Interviewer: The target is a DUF493 domain-containing protein from an unclassified Sulfurospirillum.

Target sequence: MAISQELKLDYPCRWQYKAIVESGVDVHSLVVAILDEREFSLRPSKNSAQGKYESHTITVLVHSDDDRKTIFETLKKEEKIKFVL

Starting nanobody, numbered sequentially like the target: QVQLQESGGGLVQAGGSLRLSCVASGRSISDDAMVWFRQAPGKERKFVAAIQDDRTLYAESVKGRFTISRDNAKNTVHLQMNSLKPEDTAVYYCHSYNHLTPSDYWGKGTQVTVSS

Predicted structure:
């Protein structure tokens, strides 16, 4: 069903982060502030099975392992983002 | 490579309790997002509970009854399941995700059956 694996990435590449937030949070404004001048796309996930939470997928072009990890850590630091998957 | 092994499933009467464990080997999972999913026969896999750092999240159907916890010294994640109901019957899967490696690993699942 699901496949366990470690991934090797060729840079630059598009990488996805899934941000879990409480319903009503303005995710676009948060992501604009975090990613500054960086181009990204943002789309909501349709299943908010948690009731109070929404999932949003952030797709961004990343240029290195350090770049990908820095974006992850910055997103994770945001108090309004409860989980980053 | 990470291997995830679930245990602690079984048959239990409604109102009872079970404690599931997911033991990881190969590397430390202390930095991972650890998630329990469950899949009932003929249904899609559904989120149950997650832990990332000190933050936890629960599906509404299990909130107040289930508790997720992590023991980093034993490289293990637990799911304490109390006040079990027949609708909790499913195969429970442990899932590890890490943006830093990056990696995505699944356990093979453990069956939980709750009888009335």
């Amino acid at each position: 069903m699901a496949i366990s694996q470690e991934l090797k990435l060729d840079y630059p590449c598009r990488w996805q982060y899934k941000a879990i937030v409480e319903s009503g949070v303005d995710v676009h404004s948060l992501v604009v502030a975090i990613l500054d001048e960086r181009e990204f796309s943002l789309r909501p996930s349709k299943n908010s099975a948690q009731g109070k939470y929404e999932s949003h997928t952030i797709t961004v072009l990343v240029h290195s392992d350090d770049d990908r990890k820095t974006i992850f850590e910055t997103l994770k630091k945001e108090e309004k983002i409860k989980f980053v998957l | 490579q990470v291997q995830l092994q679930e245990s602690g499933g079984g048959l239990v009467q409604a109102g009872g309790s079970l404690r599931l464990s997911c033991v990881a080997s190969g590397r430390s999972i202390s930095d991972d997002a650890m998630v329990w999913f469950r899949q009932a026969p003929g249904k899609e896999r559904k989120f149950v509970a997650a832990i990332q750092d000190d933050r936890t999240l629960y599906a509404e159907s299990v909130k107040g009854r289930f508790t997720i916890s992590r023991d980093n010294a034993k490289n293990t994640v637990h799911l304490q399941m109390n006040s079990l109901k027949p609708e909790d019957t499913a195969v429970y899967y442990c899932h590890s995700y890490n943006h830093l490696t990056p990696s995505d690993y699944w356990g093979k699942g453990t069956q939980v059956t709750v009888s009335s």

Designer: All structures and outcomes here are computed, and none has been checked by experiment.

Interviewer: The first candidate makes Y97->I and P102->A in the binder's CDR3. Y97 rests against target L85, while P102 contacts L7 and W15 and forms a backbone hydrogen bond with L7. What happens?

Designer: The modelled interface improves greatly, making this the parent for further mutations. The pose shifts: I97 keeps L85, A102 meets L9 and W15, and binder T101 takes over the L7 bond. Binder L57 gains target I20 as A50 eases off F83. Smaller side chains may let the loop settle, though neither mutation can be credited alone.

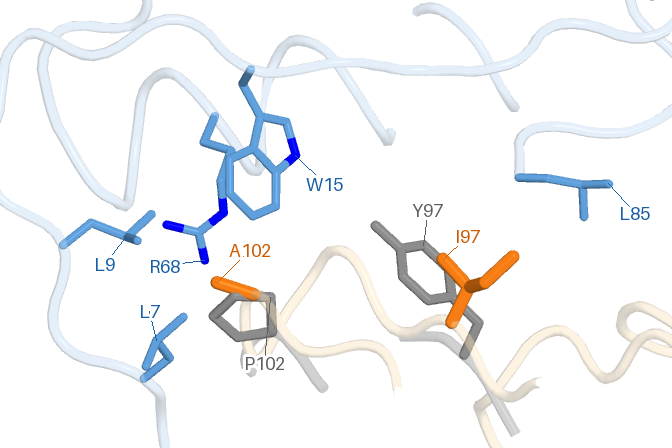
Y97->I and P102->A near target L7, W15 and L85, with old side chains gray, new ones orange and target residues blue. Throughout, dashed lines are the polar contacts of just the one model drawn; the text goes by what most predictions agree on, which may be fewer bonds.

Interviewer: What about R55->F with L100->Q? In CDR2, R55 bonds to the target's K82 backbone and leans on F83. In CDR3, L100 contacts K69 and F72, and its backbone bonds to R68.

Designer: Predicted affinity is much lower. F55 keeps F83 but loses the hydrogen bond, Q100 trades F72 for a bond to E73, and binder L57 leaves I20. Either mutation could be responsible.

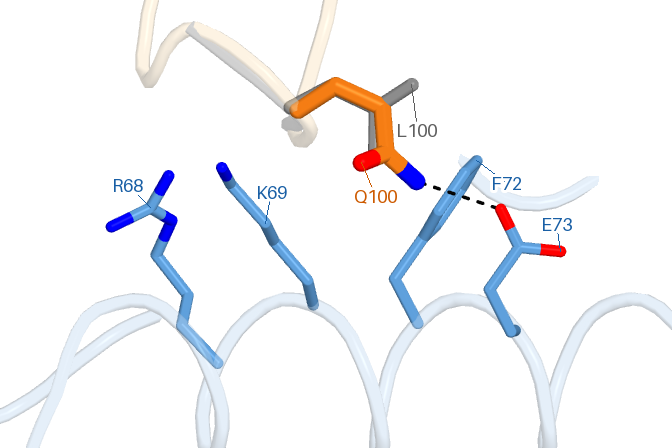
L100->Q beside target K69, F72 and E73.

Interviewer: And R55->L with H99->V? Binder H99 nestles among target W15, Y17, F72 and L85, hydrogen-bonding to W15, R68 and the L85 backbone.

Designer: That badly underperforms in silico, and no reliable pose emerges. Both replacements remove hydrogen-bonding side chains, which may explain it.

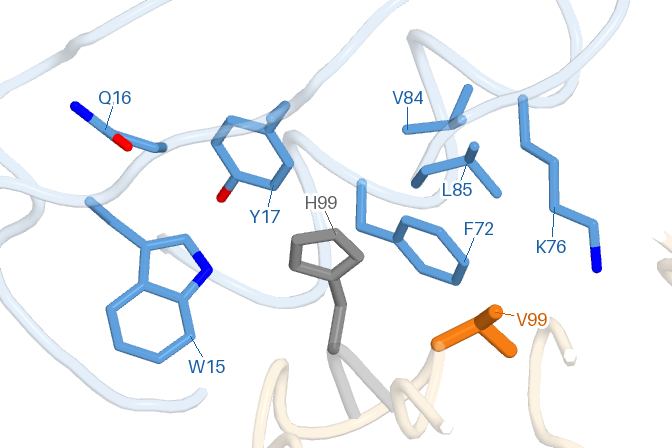
H99->V overlaid on the parent's pose, near target W15, Y17 and F72.

Interviewer: Suppose I97->L and A102->G alter the binder residues touching target L85, and L9 and W15, respectively?

Designer: It is a far poorer predicted binder, with no dependable placement. Leucine branches differently, while glycine removes a methyl group and loosens the backbone, so either might unsettle CDR3.

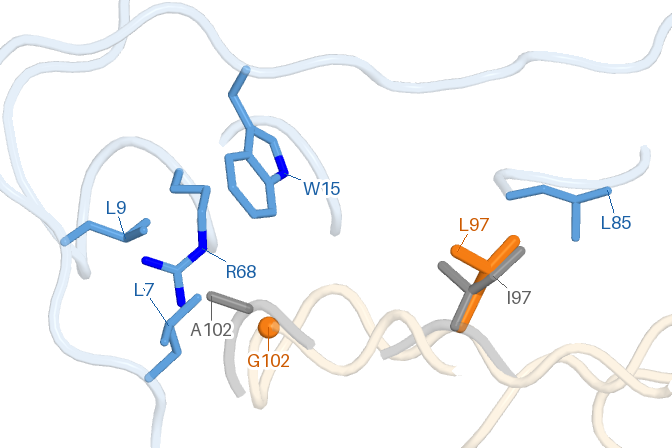
I97->L and A102->G overlaid on the parent's pose, near target L9, W15 and L85.

Interviewer: In CDR2, how do T56->W and L57->V fare? T56 only grazes target F83, whereas L57 sits against I20, Y53 and F83.

Designer: The modelled interface deteriorates sharply. W56 adds little contact and V57 keeps the same partners, but binder Q52 loses its bond to the target's V84 backbone. The pair may distort the loop.

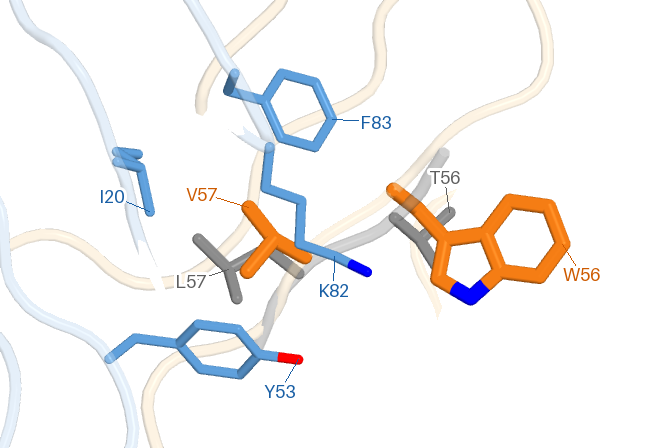
T56->W and L57->V beside target I20, Y53 and F83.

Interviewer: D32->N in CDR1 and D54->S in CDR2 remove two negative charges, neither in steady contact with the target. Does that matter?

Designer: Predicted binding is essentially unchanged, and the parent stays. The replacements make no lasting contact either, so these charges seem unimportant here.

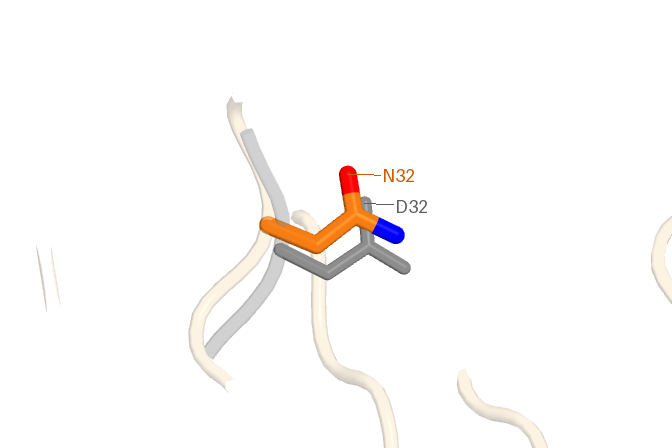
D32->N, with no target residue close enough to draw.

Interviewer: What does L57->F do alone, where leucine meets target I20, Y53 and F83?

Designer: It is predicted to diminish binding severely, leaving the pose uncertain. Phenylalanine is hydrophobic too, so the likely problem is fitting its larger, rigid ring into that patch.

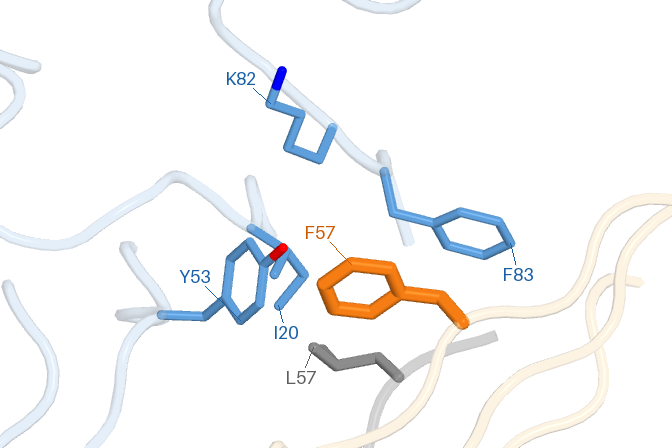
L57->F among target I20, Y53 and F83.

Interviewer: And L100->Q by itself, replacing the leucine against target K69 and F72?

Designer: This underperforms in silico. Q100 keeps the backbone bond to R68 and bonds to E73, which apparently does not repay the lost packing on K69 and F72. The drop is smaller than with R55->F included, suggesting that mutation carries its own cost.

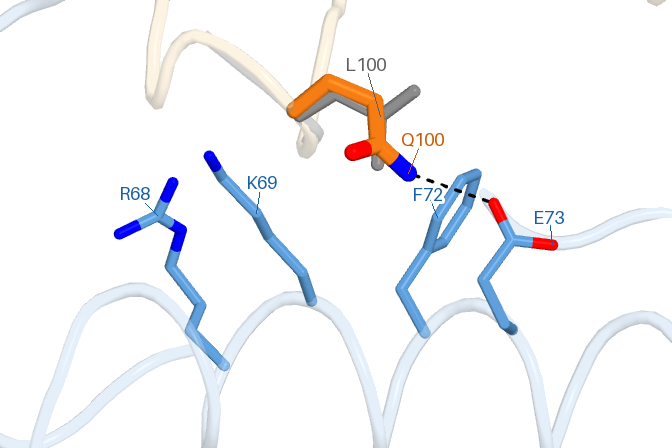
L100->Q near target R68, F72 and E73.

Interviewer: Now take R55->Q with L100->D, changing the binder's contacts with target K82 and F83, and with K69 and F72.

Designer: Predicted affinity falls steeply, and the complex has no trustworthy arrangement. Glutamine lacks arginine's reach, and aspartate would put negative charge near target E73. Both could contribute.

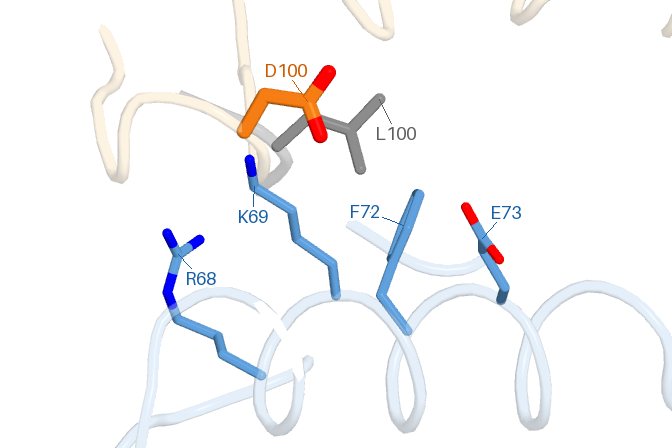
L100->D near target K69, F72 and E73.

Interviewer: What about A50->T and L57->P in CDR2? A50 just brushes target F83, which L57 contacts along with I20 and Y53.

Designer: The candidate is a much poorer predicted binder, without a convincing pose. Proline removes leucine's reach and constrains the backbone, a plausible cause, though threonine's share is unknown.

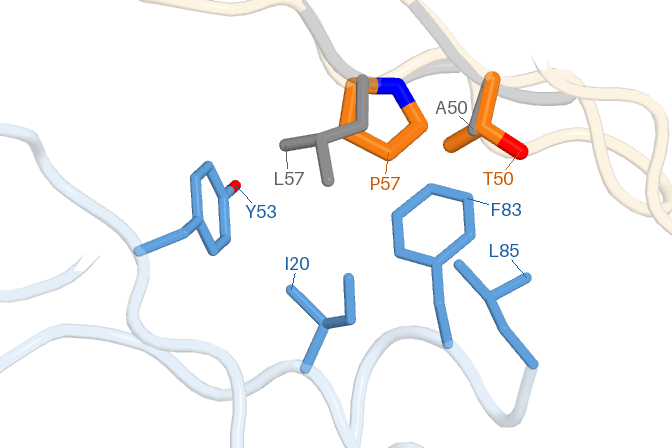
A50->T and L57->P overlaid on the parent's pose, near target I20, Y53 and F83.

Interviewer: Consider D53->S with H99->W. Binder D53 forms a salt bridge with target K76, and H99 occupies the pocket by W15 and Y17.

Designer: The modelled interface deteriorates greatly. S53 offers K76 only a hydrogen bond. W99 keeps R68, F72 and L85 but loses W15, Y17 and the bond to L85. The pose shifts, pulling binder R55 off F83, L100 off F72 and T101 off E6. Tryptophan may be too bulky, although the lost salt bridge could also matter.

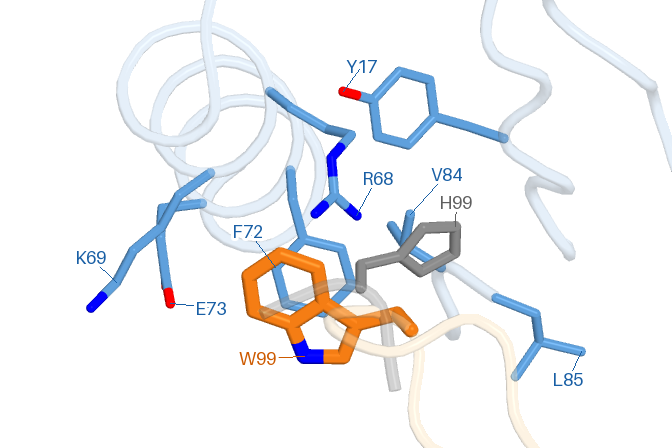
H99->W near target Y17, F72 and L85.

Interviewer: How does L100->D behave alone, in place of the leucine on target K69 and F72?

Designer: It heavily underperforms in silico. D100 loses that packing and the R68 bond, and lies near the similarly charged E73. Binder A50 regains F83, but T101 loses its L7 bond. Repulsion probably makes aspartate costlier than glutamine.

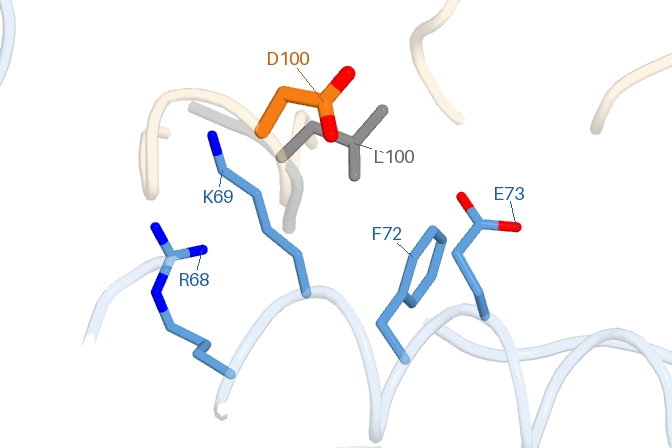
L100->D beside target F72 and E73.

Interviewer: Next door is T101->R. Binder T101 touches target E6 and pairs its backbone with L7.

Designer: That is predicted to boost binding, and the candidate becomes the parent. Yet R101 only skims E6 and R68 and lacks the L7 bond, so the contacts do not explain the gain.

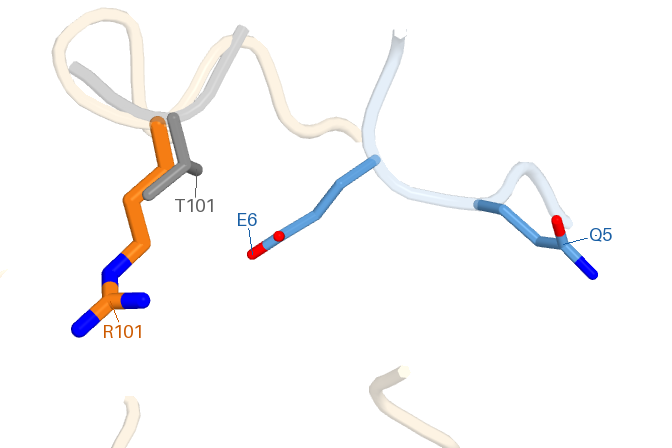
T101->R near target Q5 and E6.

Interviewer: What of Q52->F in CDR2? Q52 lies against target F83 and hydrogen-bonds to the V84 backbone.

Designer: Predicted affinity is far lower, even though F52 contacts F72, K76 and F83 and binder R101 gains a bond to S4. The ring cannot hydrogen-bond to V84, and extra packing seems a poor substitute.

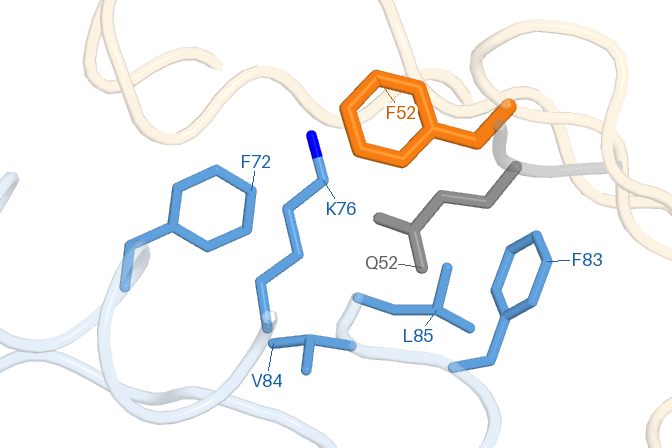
Q52->F near target F72, K76, F83 and V84.

Interviewer: And L100->Y with Y105->F? L100 still meets target K69 and F72, while Y105, in CDR3, has no steady partner in this parent.

Designer: It is a poorer predicted binder. Y100 preserves leucine's contacts and adds packing and a hydrogen bond with E73, while F105 stays unengaged. Nothing in those contacts accounts for the decline.

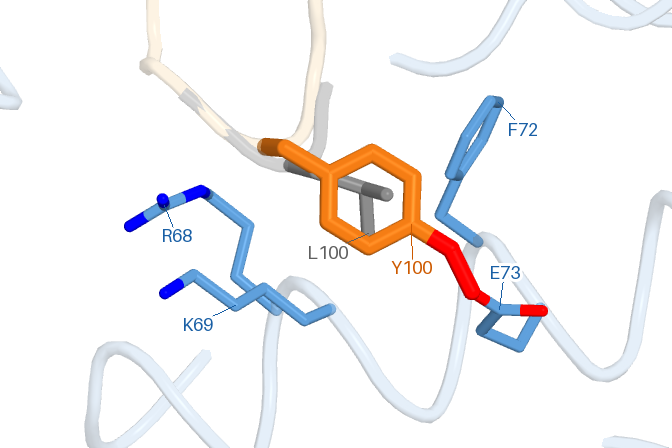
L100->Y beside target K69, F72 and E73.

Interviewer: What if Y105->G removes that unengaged ring altogether?

Designer: The modelled interface is about as good as before, and the parent is retained. Glycine also finds no steady partner, so the ring appears dispensable in this parent.

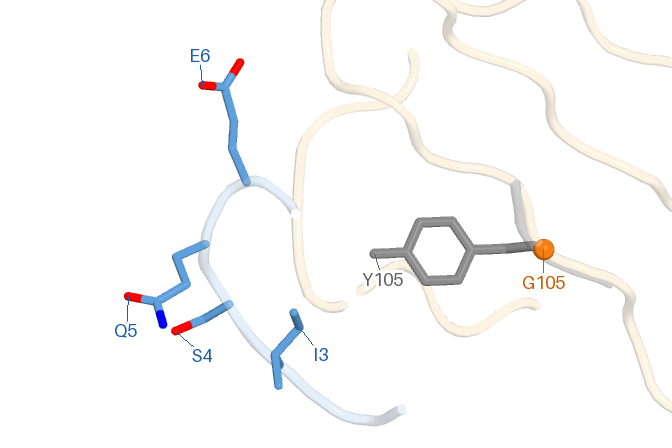
Y105->G near target S4, Q5 and E6.

Interviewer: How about V35->F with Y105->Q? V35, in CDR1, touches target L85, and Y105 has no lasting contact.

Designer: The pair is predicted to diminish binding. F35 keeps L85 and Q105 stays free, but the pose moves. Binder R55 leaves F83 and bonds to the K76 and E78 backbones, L57 loses I20, H99 loses its W15 bond, and D31 approaches the like-charged E73. Since position 105 tolerates glycine, the bulk of F35 is the likelier cause.

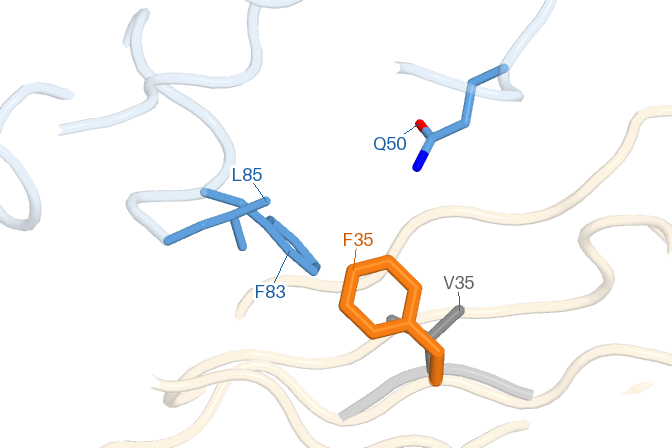
V35->F near target F83 and L85, with the old binder overlaid on the new pose.

Interviewer: Also in CDR1, R27->L replaces an arginine with no regular target contact. What follows?

Designer: Predicted affinity is lower. L27 makes only a glancing contact with target S4, which leaves the loss unexplained.

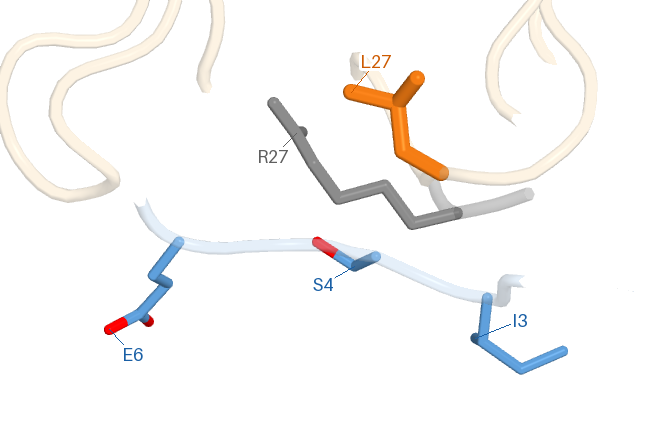
R27->L near target I3, S4 and E6.

Interviewer: And L100->R with D104->Q? L100 contacts target R68, K69 and F72, while D104, in CDR3, has no steady partner in this parent.

Designer: This outperforms the parent in silico, and both mutations are kept. R100 gives up K69 but retains F72 and the R68 bond, and forms a salt bridge with E73 despite the positive K76 nearby. Q104 pairs its backbone with target Q5, and binder W106 bonds to S4. Arginine plausibly supplies both packing and complementary charge, but the two mutations' contributions cannot be separated.

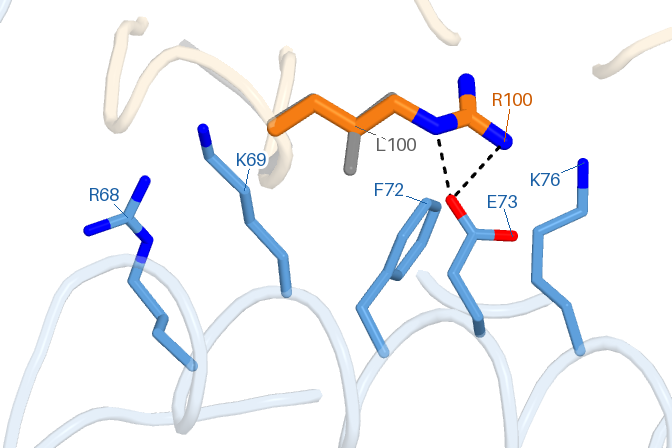
L100->R near target F72, E73 and K76.

Interviewer: Which design is best overall?

Designer: That one, carrying Y97->I, L100->R, T101->R, P102->A and D104->Q. It is a far better predicted binder than the start, with a confidently modelled interface.

Final sequence: QVQLQESGGGLVQAGGSLRLSCVASGRSISDDAMVWFRQAPGKERKFVAAIQDDRTLYAESVKGRFTISRDNAKNTVHLQMNSLKPEDTAVYYCHSINHRRASQYWGKGTQVTVSS

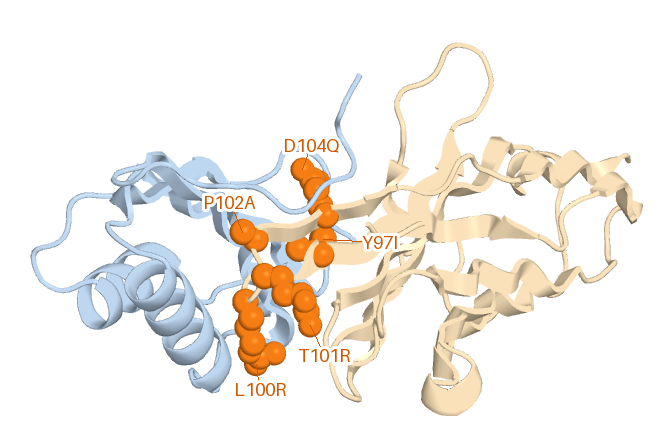
The final complex, with the target pale blue, the binder pale orange and side chains changed from the start as orange spheres.

Interviewer: So what does this target want from a binder?

Designer: In CDR3, the predictions favor H99, which both packs and hydrogen-bonds in the target's W15, Y17, F72 and L85 pocket, with I97 against L85 and a small A102 against W15. Position 100 does best with arginine, covering F72 and pairing with E73, in a design that also has Q104. R101 is favored for unclear reasons. The backbone from binder 102 to 106 bonds along target S4, Q5 and L7.

In CDR2, they favor a leucine-sized hydrophobe at 57 against target I20, Y53 and F83, with Q52 and R55 bonding to the V84 and K82 backbones and D53 pairing with K76. Several of these preferences rest on paired mutations, so they remain tentative.

They argue against negative charge near target E73, aromatic rings at binder 52 or 57, probably extra bulk at 35 or 99, and giving up backbone-directed hydrogen bonds merely to add hydrophobic contact.